# Designing a minibinder for a Kutzneria immunity protein

Our target was an immunity protein 35 domain-containing protein from Kutzneria.

Target sequence: MESLAVHLEAIGVDDDDVSIGETADSRWCILQGVDGAWSVFYRERGDNFDESVFALESDACYTLLGRMTVLQITRGRFQFEDGAE

Starting binder: SKKFADKLIDIIIEPVKKGDISAVQGFLNYLFIEFLELAKDEGEEEAIDKFVEVYEKLQEALKNGDYDEARKALKEILKIIFEFIKKIQKKLKQ

Predicted structure:
Amino acid sequence: MESLAVHLEAIGVDDDDVSIGETADSRWCILQGVDGAWSVFYRERGDNFDESVFALESDACYTLLGRMTVLQITRGRFQFEDGAE
Amino acid sequence: SKKFADKLIDIIIEPVKKGDISAVQGFLNYLFIEFLELAKDEGEEEAIDKFVEVYEKLQEALKNGDYDEARKALKEILKIIFEFIKKIQKKLKQ
Repeated sequence: MESLAVHLEAIGVDDDDVSIGETADSRWCILQGVDGAWSVFYRERGDNFDESVFALESDACYTLLGRMTVLQITRGRFQFEDGAE
Repeated sequence: SKKFADKLIDIIIEPVKKGDISAVQGFLNYLFIEFLELAKDEGEEEAIDKFVEVYEKLQEALKNGDYDEARKALKEILKIIFEFIKKIQKKLKQ
């Protein structure tokens, strides 16, 4: 879990784009439930969408990293190659 | 000074060099399924074919412990996804 925040920062994900360890609206969330399973979902207005559940923390973390990579590309924030600079 | 793509590739490949392939499998398996579904819905057969080809190259490289080839294949996969997303965004702006 701690390395996840570092990995997300490395691809330009802001604190407001993800919620780690708790729920928050208007962003992707990752947390461990009372049963010990790890959930990854998008949350909006108190509802969870596109939920995936994992037994292992690492699977949940890398899955979220993949989702956030696609999001960063979609938003035009993902640096793939050097520009002319 | 590394690009986001290169940083991401490092994050995924470094565990594999230490014998832990779960990072690559976790990141790519989920992304692979979502990309194929989205590309199929958009009728992007060429992108699908290219993605599958490179995904097979990545799996072969990982099986052989050829991490230089694995990094090249992974970077190509990211490029295919990147270009696909840019194409779809351009289509939506018209």

Every structure and outcome here came from computer prediction, and binding was never measured.

## 1. K7N and V16A

Let's begin in the binder's first helix with K7N and V16A. Lys7 lay against the target's Ala10, while Val16 had no lasting contact. The variant scored level with the starting design, which remained the running best. Asn7 added a hydrogen bond to Ala10's backbone, but the binder's Phe4 lost one to the target's Gln79, so the changes may have cancelled.

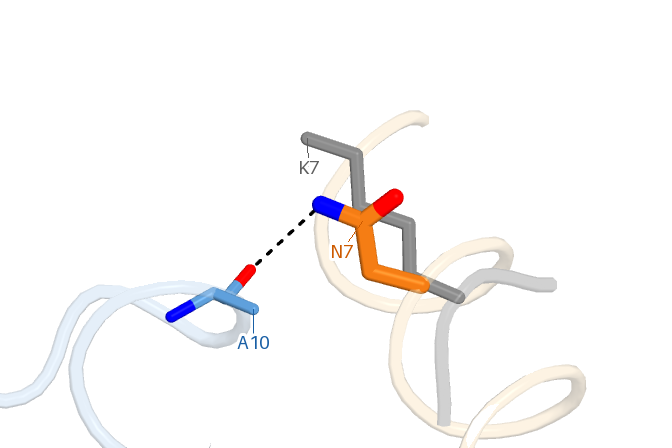
K7N beside the target's Ala10, with the old side chain gray, the new one orange and target residues blue. Only one of the repeated predictions is pictured each time, with dashes for its possible hydrogen bonds; the text follows the consensus of the predictions, so the two can differ.

## 2. K3T and Q89I

K3T removed a lysine that touched the target's Phe80 and Glu81 and formed a salt bridge with Asp82. Q89I removed a glutamine hydrogen-bonded to the target's Thr74 backbone. The score hardly moved, and neither mutation was kept. Thr3 bonded to Phe80's backbone, and Ile89 simply rested on Thr74, suggesting that both original polar interactions were replaceable.

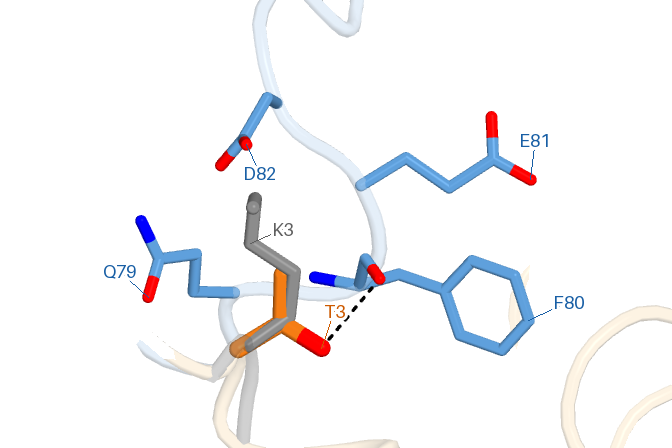
K3T with the target's Gln79, Phe80, Glu81 and Asp82.

## 3. I11V and F27M

Next came I11V and F27M. The binder's Ile11 touched the target's His7, and its Phe27 covered the target's Leu65 and Gly66. This pair scored far below the running best, with no reliable predicted placement from which to read contacts. Glycine leaves room on a helix for a flat ring, so losing Phe27 may have mattered, though shortening Ile11 could also have contributed.

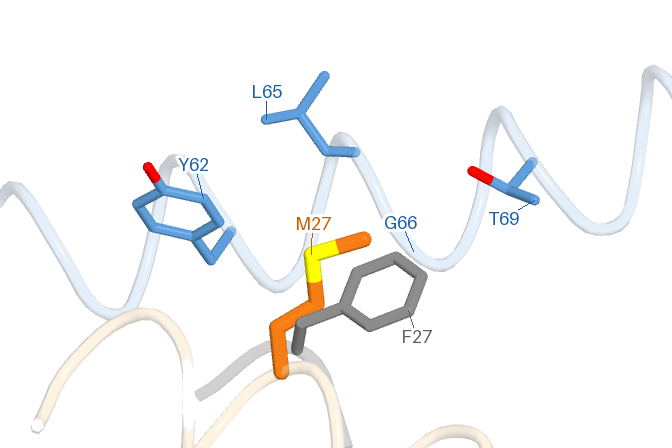
F27M with the target's Tyr62, Leu65, Gly66 and Thr69.

## 4. A5R and I81V

A5R replaced an alanine that met the target's Phe78 and Phe80 and shared a backbone hydrogen bond with Gln79. I81V shortened a fourth-helix residue that grazed the target's Ile73. Scoring above the starting design, the variant became the running best. Arg5 still met both rings, as arginine's long hydrocarbon stem allows, and Val81 still grazed Ile73. Both of the binder's backbone bonds to Gln79 disappeared, so the contacts offered no clear explanation.

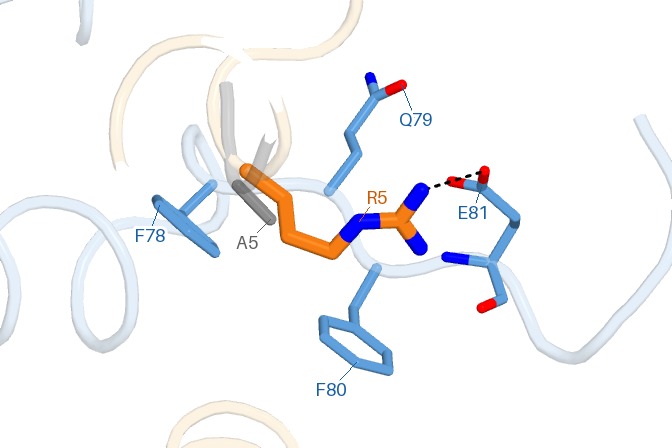
A5R with the target's Phe78, Gln79, Phe80 and Glu81.

## 5. I11L and A23M

I11L reshaped the binder's contact with the target's His7, while A23M enlarged a second-helix residue facing the target's Tyr62. The result fell far below the running best. Both new residues kept those partners, but the binder's Leu8 and Phe27 lost the target's Thr69, and Phe27 also left Gly66. Either substitution might have nudged the helices out of a close fit.

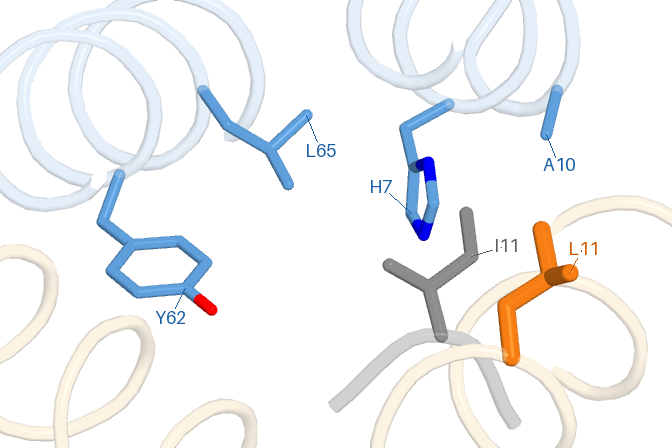
I11L with the target's His7, Ala10, Tyr62 and Leu65.

## 6. R5M and L31E

Then came R5M and L31E. Arg5 lay against the target's Phe78 and Phe80, and Leu31 brushed its Val70. Together the mutations scored far below the running best. Notice that Glu31 gained a salt bridge with the target's Arg67. However, Met5 lost Phe78, and the binder's Tyr30 left the target's Thr63 and Gly66. The lost packing, or a charge beside hydrophobic Val70, may have outweighed the bridge.

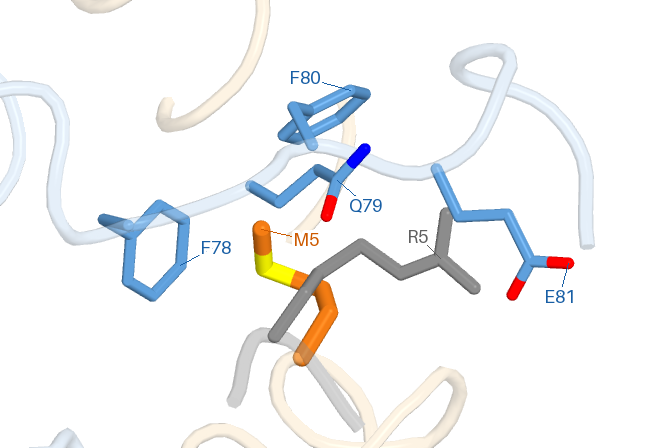
R5M with the target's Phe78, Gln79, Phe80 and Glu81.

## 7. K3N and F4R

K3N and F4R changed neighbors near the binder's N terminus. Lys3 by now formed a salt bridge with the target's Glu85, while Phe4 touched the target's Ile11, Gly12 and Phe78. The pair scored above the running best and was carried forward. Asn3 only skimmed the target's tail. Arg4 preserved those three contacts and hydrogen-bonded to the target's Arg77 backbone. A long stem with a polar tip plausibly suited this site, although Asn3 may have shared the credit.

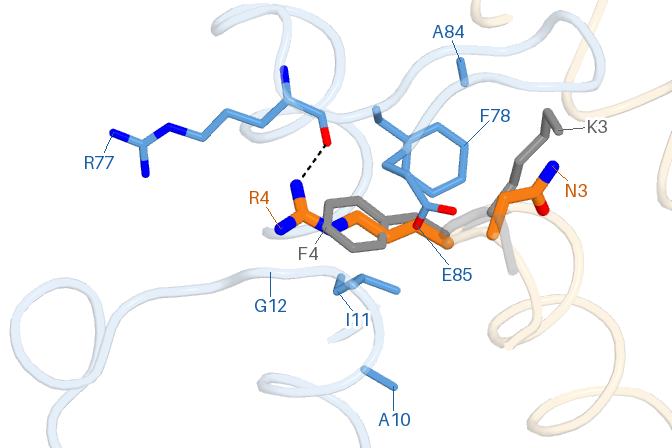
F4R and K3N with the target's Ile11, Gly12, Arg77, Phe78 and Glu85.

## 8. K7M and L8F

Consider K7M and L8F. Lys7 touched the target's Ala10, and Leu8 nestled among the target's Ile11, Leu65, Thr69 and Phe78. This variant landed far below the running best. Met7 made no lasting contact, Phe8 failed to reach Leu65 and Thr69, and the binder's Arg4 lost its hydrogen bond. The ring was probably too bulky for the hollow that leucine filled.

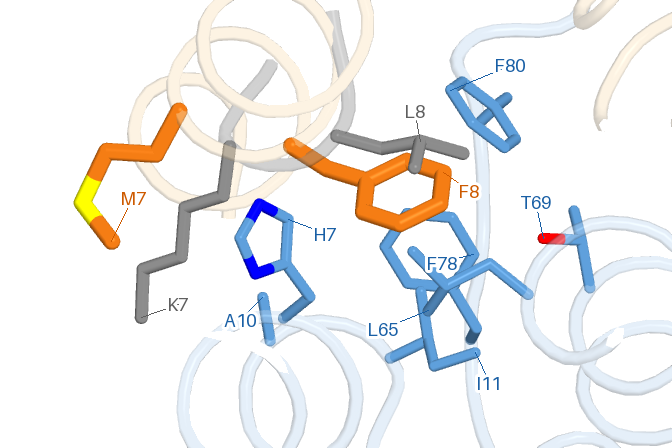
L8F and K7M with the target's Ala10, Ile11, Leu65, Thr69 and Phe78.

## 9. G26H and Y30V

In the binder's second helix, G26H added a side chain where glycine skimmed the target's Tyr62 and Thr63. Y30V trimmed a residue lying on the target's Thr63, Gly66 and Arg67. The combination scored above the running best and took its place. His26 reached the target's Phe54 and Asp59, Val30 retained tyrosine's partners, and the binder's Ile11 and Pro15 picked up Tyr62. Moving the bulk one helical turn apparently improved the fit.

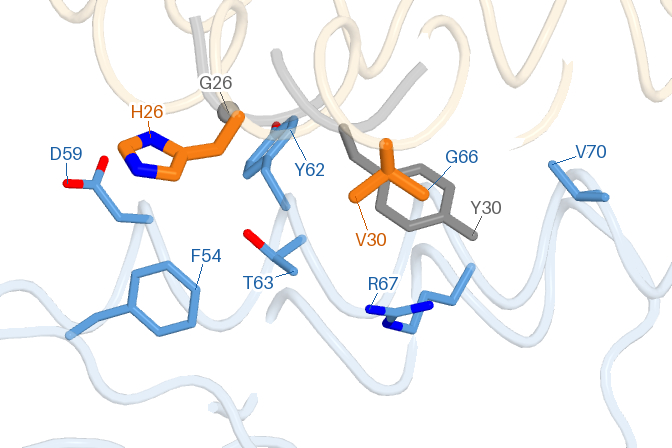
Y30V and G26H with the target's Phe54, Asp59, Tyr62, Thr63, Gly66 and Arg67.

## 10. R4S and F27T

R4S and F27T introduced small polar residues. Arg4 engaged the target's Ile11, Gly12, Arg77 and Phe78, while Phe27 spanned its Tyr62, Leu65, Gly66 and Thr69. The score dropped far below that of the running best. Ser4 hardly reached the target, and Thr27 offered only a hydrogen bond to Tyr62's backbone. Both were likely too short to cover the vacated surfaces.

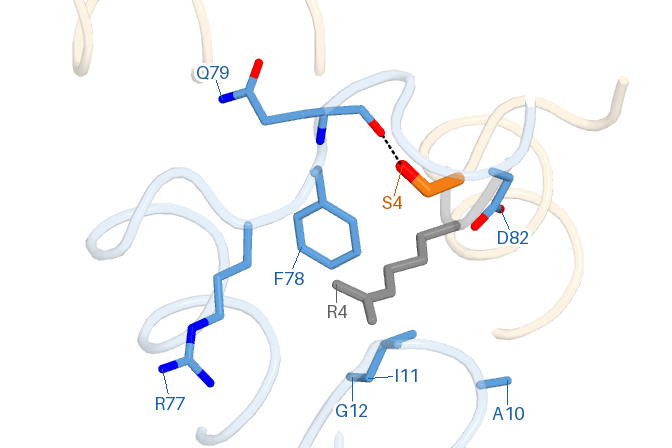
R4S with the target's Ile11, Gly12, Arg77 and Phe78.

## 11. L8S and F82Y

L8S replaced the leucine among the target's Ile11, Leu65, Thr69 and Phe78. F82Y added a hydroxyl to a fourth-helix ring touching the target's Ile73, Phe78 and Phe80. The variant scored below the running best. Ser8 touched only the target's Ala10, and both Tyr82 and the binder's Arg4 lost Phe78. Alongside trial 8, this suggested that the hollow preferred a medium-sized hydrophobic residue, though neither trial changed Leu8 alone.

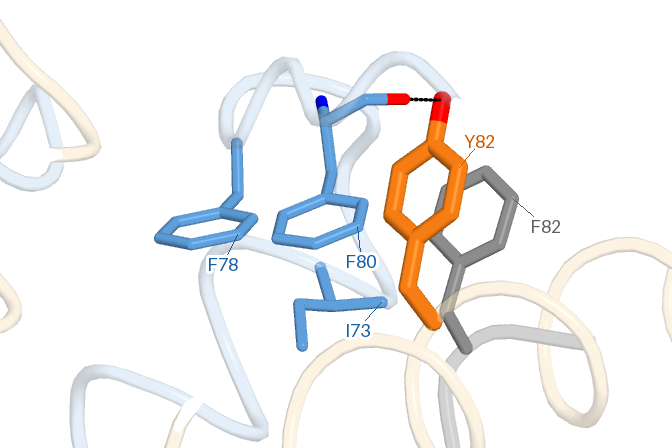
F82Y with the target's Ile73, Phe78 and Phe80.

## 12. H26A and V30Y

With H26A and V30Y, we returned to the second helix. His26 met the target's Phe54 and Asp59, and Val30 its Thr63, Gly66 and Arg67. This arrangement came in below the running best. Ala26 kept only Asp59, and Tyr30 only Arg67. That supported having the larger residue at position 26 and the smaller at 30, without separating their contributions.

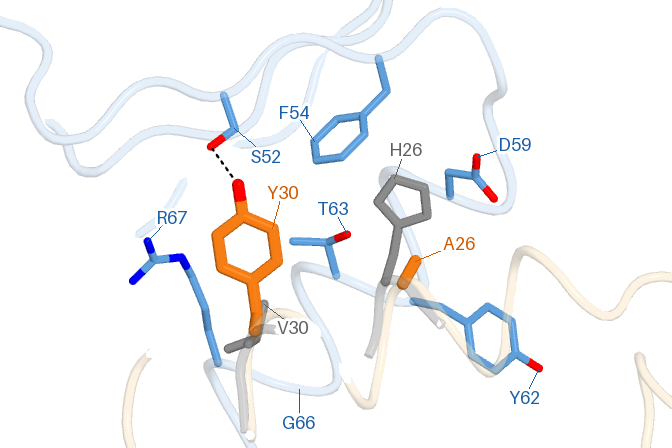
V30Y and H26A with the target's Phe54, Asp59, Thr63, Gly66 and Arg67.

## 13. P15A and F84L

P15A replaced a first-helix proline touching the target's Tyr62, and F84L changed a fourth-helix residue with no lasting target contact. The pair scored above the running best, and both mutations were kept. Ala15 still touched Tyr62, and Leu84 stayed clear. The binder's Asp20 lost a hydrogen bond to the target's Ser58 but also moved away from the like-charged Asp59. Reduced repulsion or a more regular helix without proline might explain the gain.

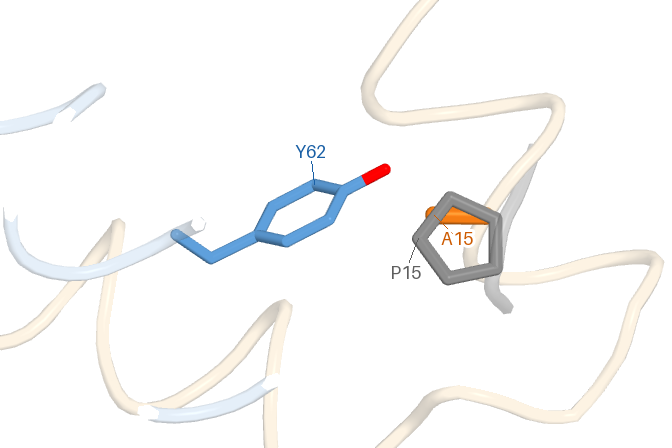
P15A beside the target's Tyr62.

## 14. L78F and V81S

L78F and V81S altered the fourth helix, where Leu78 touched the target's Phe80 and Val81 grazed its Ile73. The variant scored about even with the running best and was set aside. The new ring reached the target's Ile73, Phe78 and Phe80, and Ser81 met Ile73. Meanwhile the binder's Phe82 and Ile85 lost Ile73, so packing seemed mostly to have been redistributed.

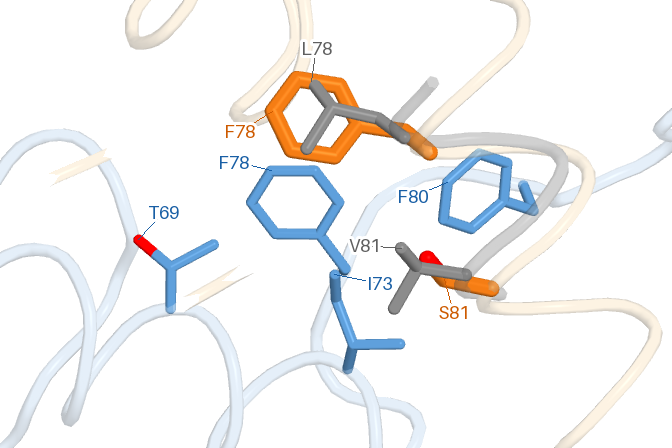
L78F and V81S with the target's Thr69, Ile73, Phe78 and Phe80.

## 15. A23V and F27N

A23V enlarged an alanine that touched the target's Ser58 and Tyr62 and bonded to Asp59 through its backbone. F27N replaced the ring covering the target's Tyr62, Leu65 and Gly66. The design scored far below the running best, and its predicted placement was too uncertain to interpret. Crowding at position 23 would fit trial 5, and losing the ring would fit trials 3 and 10, so either remained plausible.

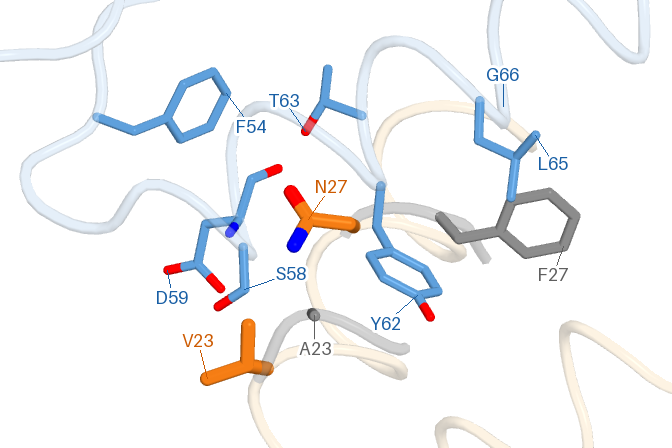
F27N and A23V laid onto the earlier design's pose, with the target's Ser58, Asp59, Tyr62, Leu65 and Gly66.

## 16. K79M and Q89R

K79M changed a fourth-helix lysine that brushed the target's Phe80, and Q89R changed the glutamine bonded to the target's Thr74 backbone. The score was essentially unchanged, so the running best stood. Met79 settled against Phe80, and Arg89 preserved the hydrogen bond. Both positions appeared tolerant, perhaps because they lay at the rim of the interface.

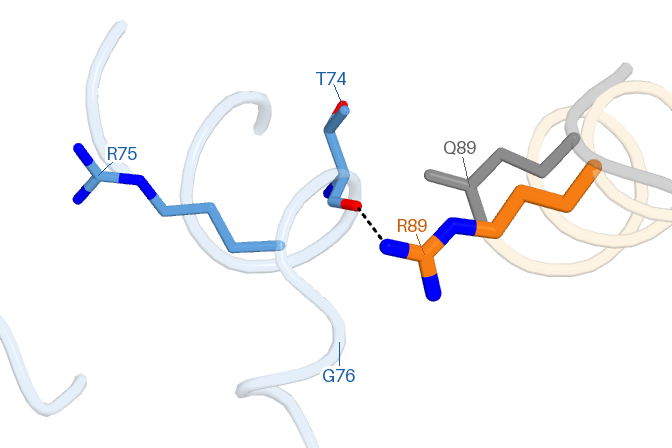
Q89R with the target's Thr74, Arg75 and Gly76.

## 17. R4Q and Q89L

R4Q replaced the arginine contacting the target's Ile11, Gly12, Phe78 and Arg77 backbone, while Q89L replaced the hydrogen-bond donor to the target's Thr74. The variant scored on a par with the running best and was not kept. Gln4 retained Ile11 and Phe78 and bonded to the target's Gln79 backbone instead, while Leu89 rested on Thr74. Position 4 therefore seemed not to require a positive charge.

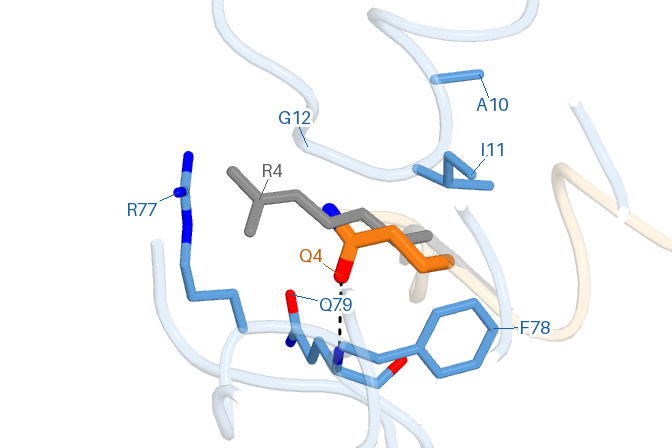
R4Q with the target's Ile11, Gly12, Arg77, Phe78 and Gln79.

## What this target wants from a binder

The overall best came from trial 13 and carried K3N, F4R, A5R, P15A, G26H, Y30V, I81V and F84L. It scored far above the starting design, with a confidently predicted interface.

Final binder: SKNRRDKLIDIIIEAVKKGDISAVQHFLNVLFIEFLELAKDEGEEEAIDKFVEVYEKLQEALKNGDYDEARKALKEILKIVFELIKKIQKKLKQ

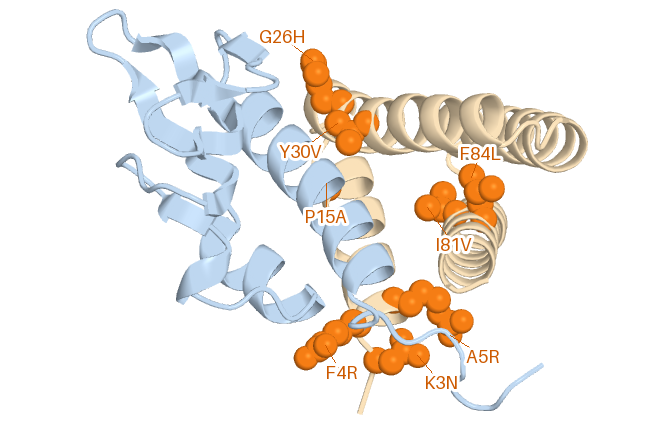
The final complex, with the target pale blue, the binder pale orange and side chains that differ from the start as orange spheres.

So what did the predictions favor? Since mutations came in pairs, each preference is an inference. At the center, they favored the binder's Leu8 in the hollow of the target's Ile11, Leu65, Thr69 and Phe78, and its Phe27 across the target's Tyr62, Leu65 and Gly66. The binder's Ile11 and small Ala23 also met Tyr62, and every variant that changed any of these four positions scored lower.

Around that center, the predictions favored a long side chain at binder position 4, able to pack and donate a hydrogen bond, and Arg5 against the target's Phe78 and Phe80. They preferred His26 near the target's Phe54 and Asp59, paired with compact Val30. The binder's hydrophobic Leu78, Phe82 and Ile85 covered the patch formed by the target's Ile73, Thr74 and Phe80, while binder positions 3, 79 and 89 accepted varied chemistry.

The changes to avoid, by these predictions, were resizing Leu8, altering the binder's Ile11, enlarging Ala23, removing the Phe27 ring, and giving up close packing for an isolated salt bridge or hydrogen bond.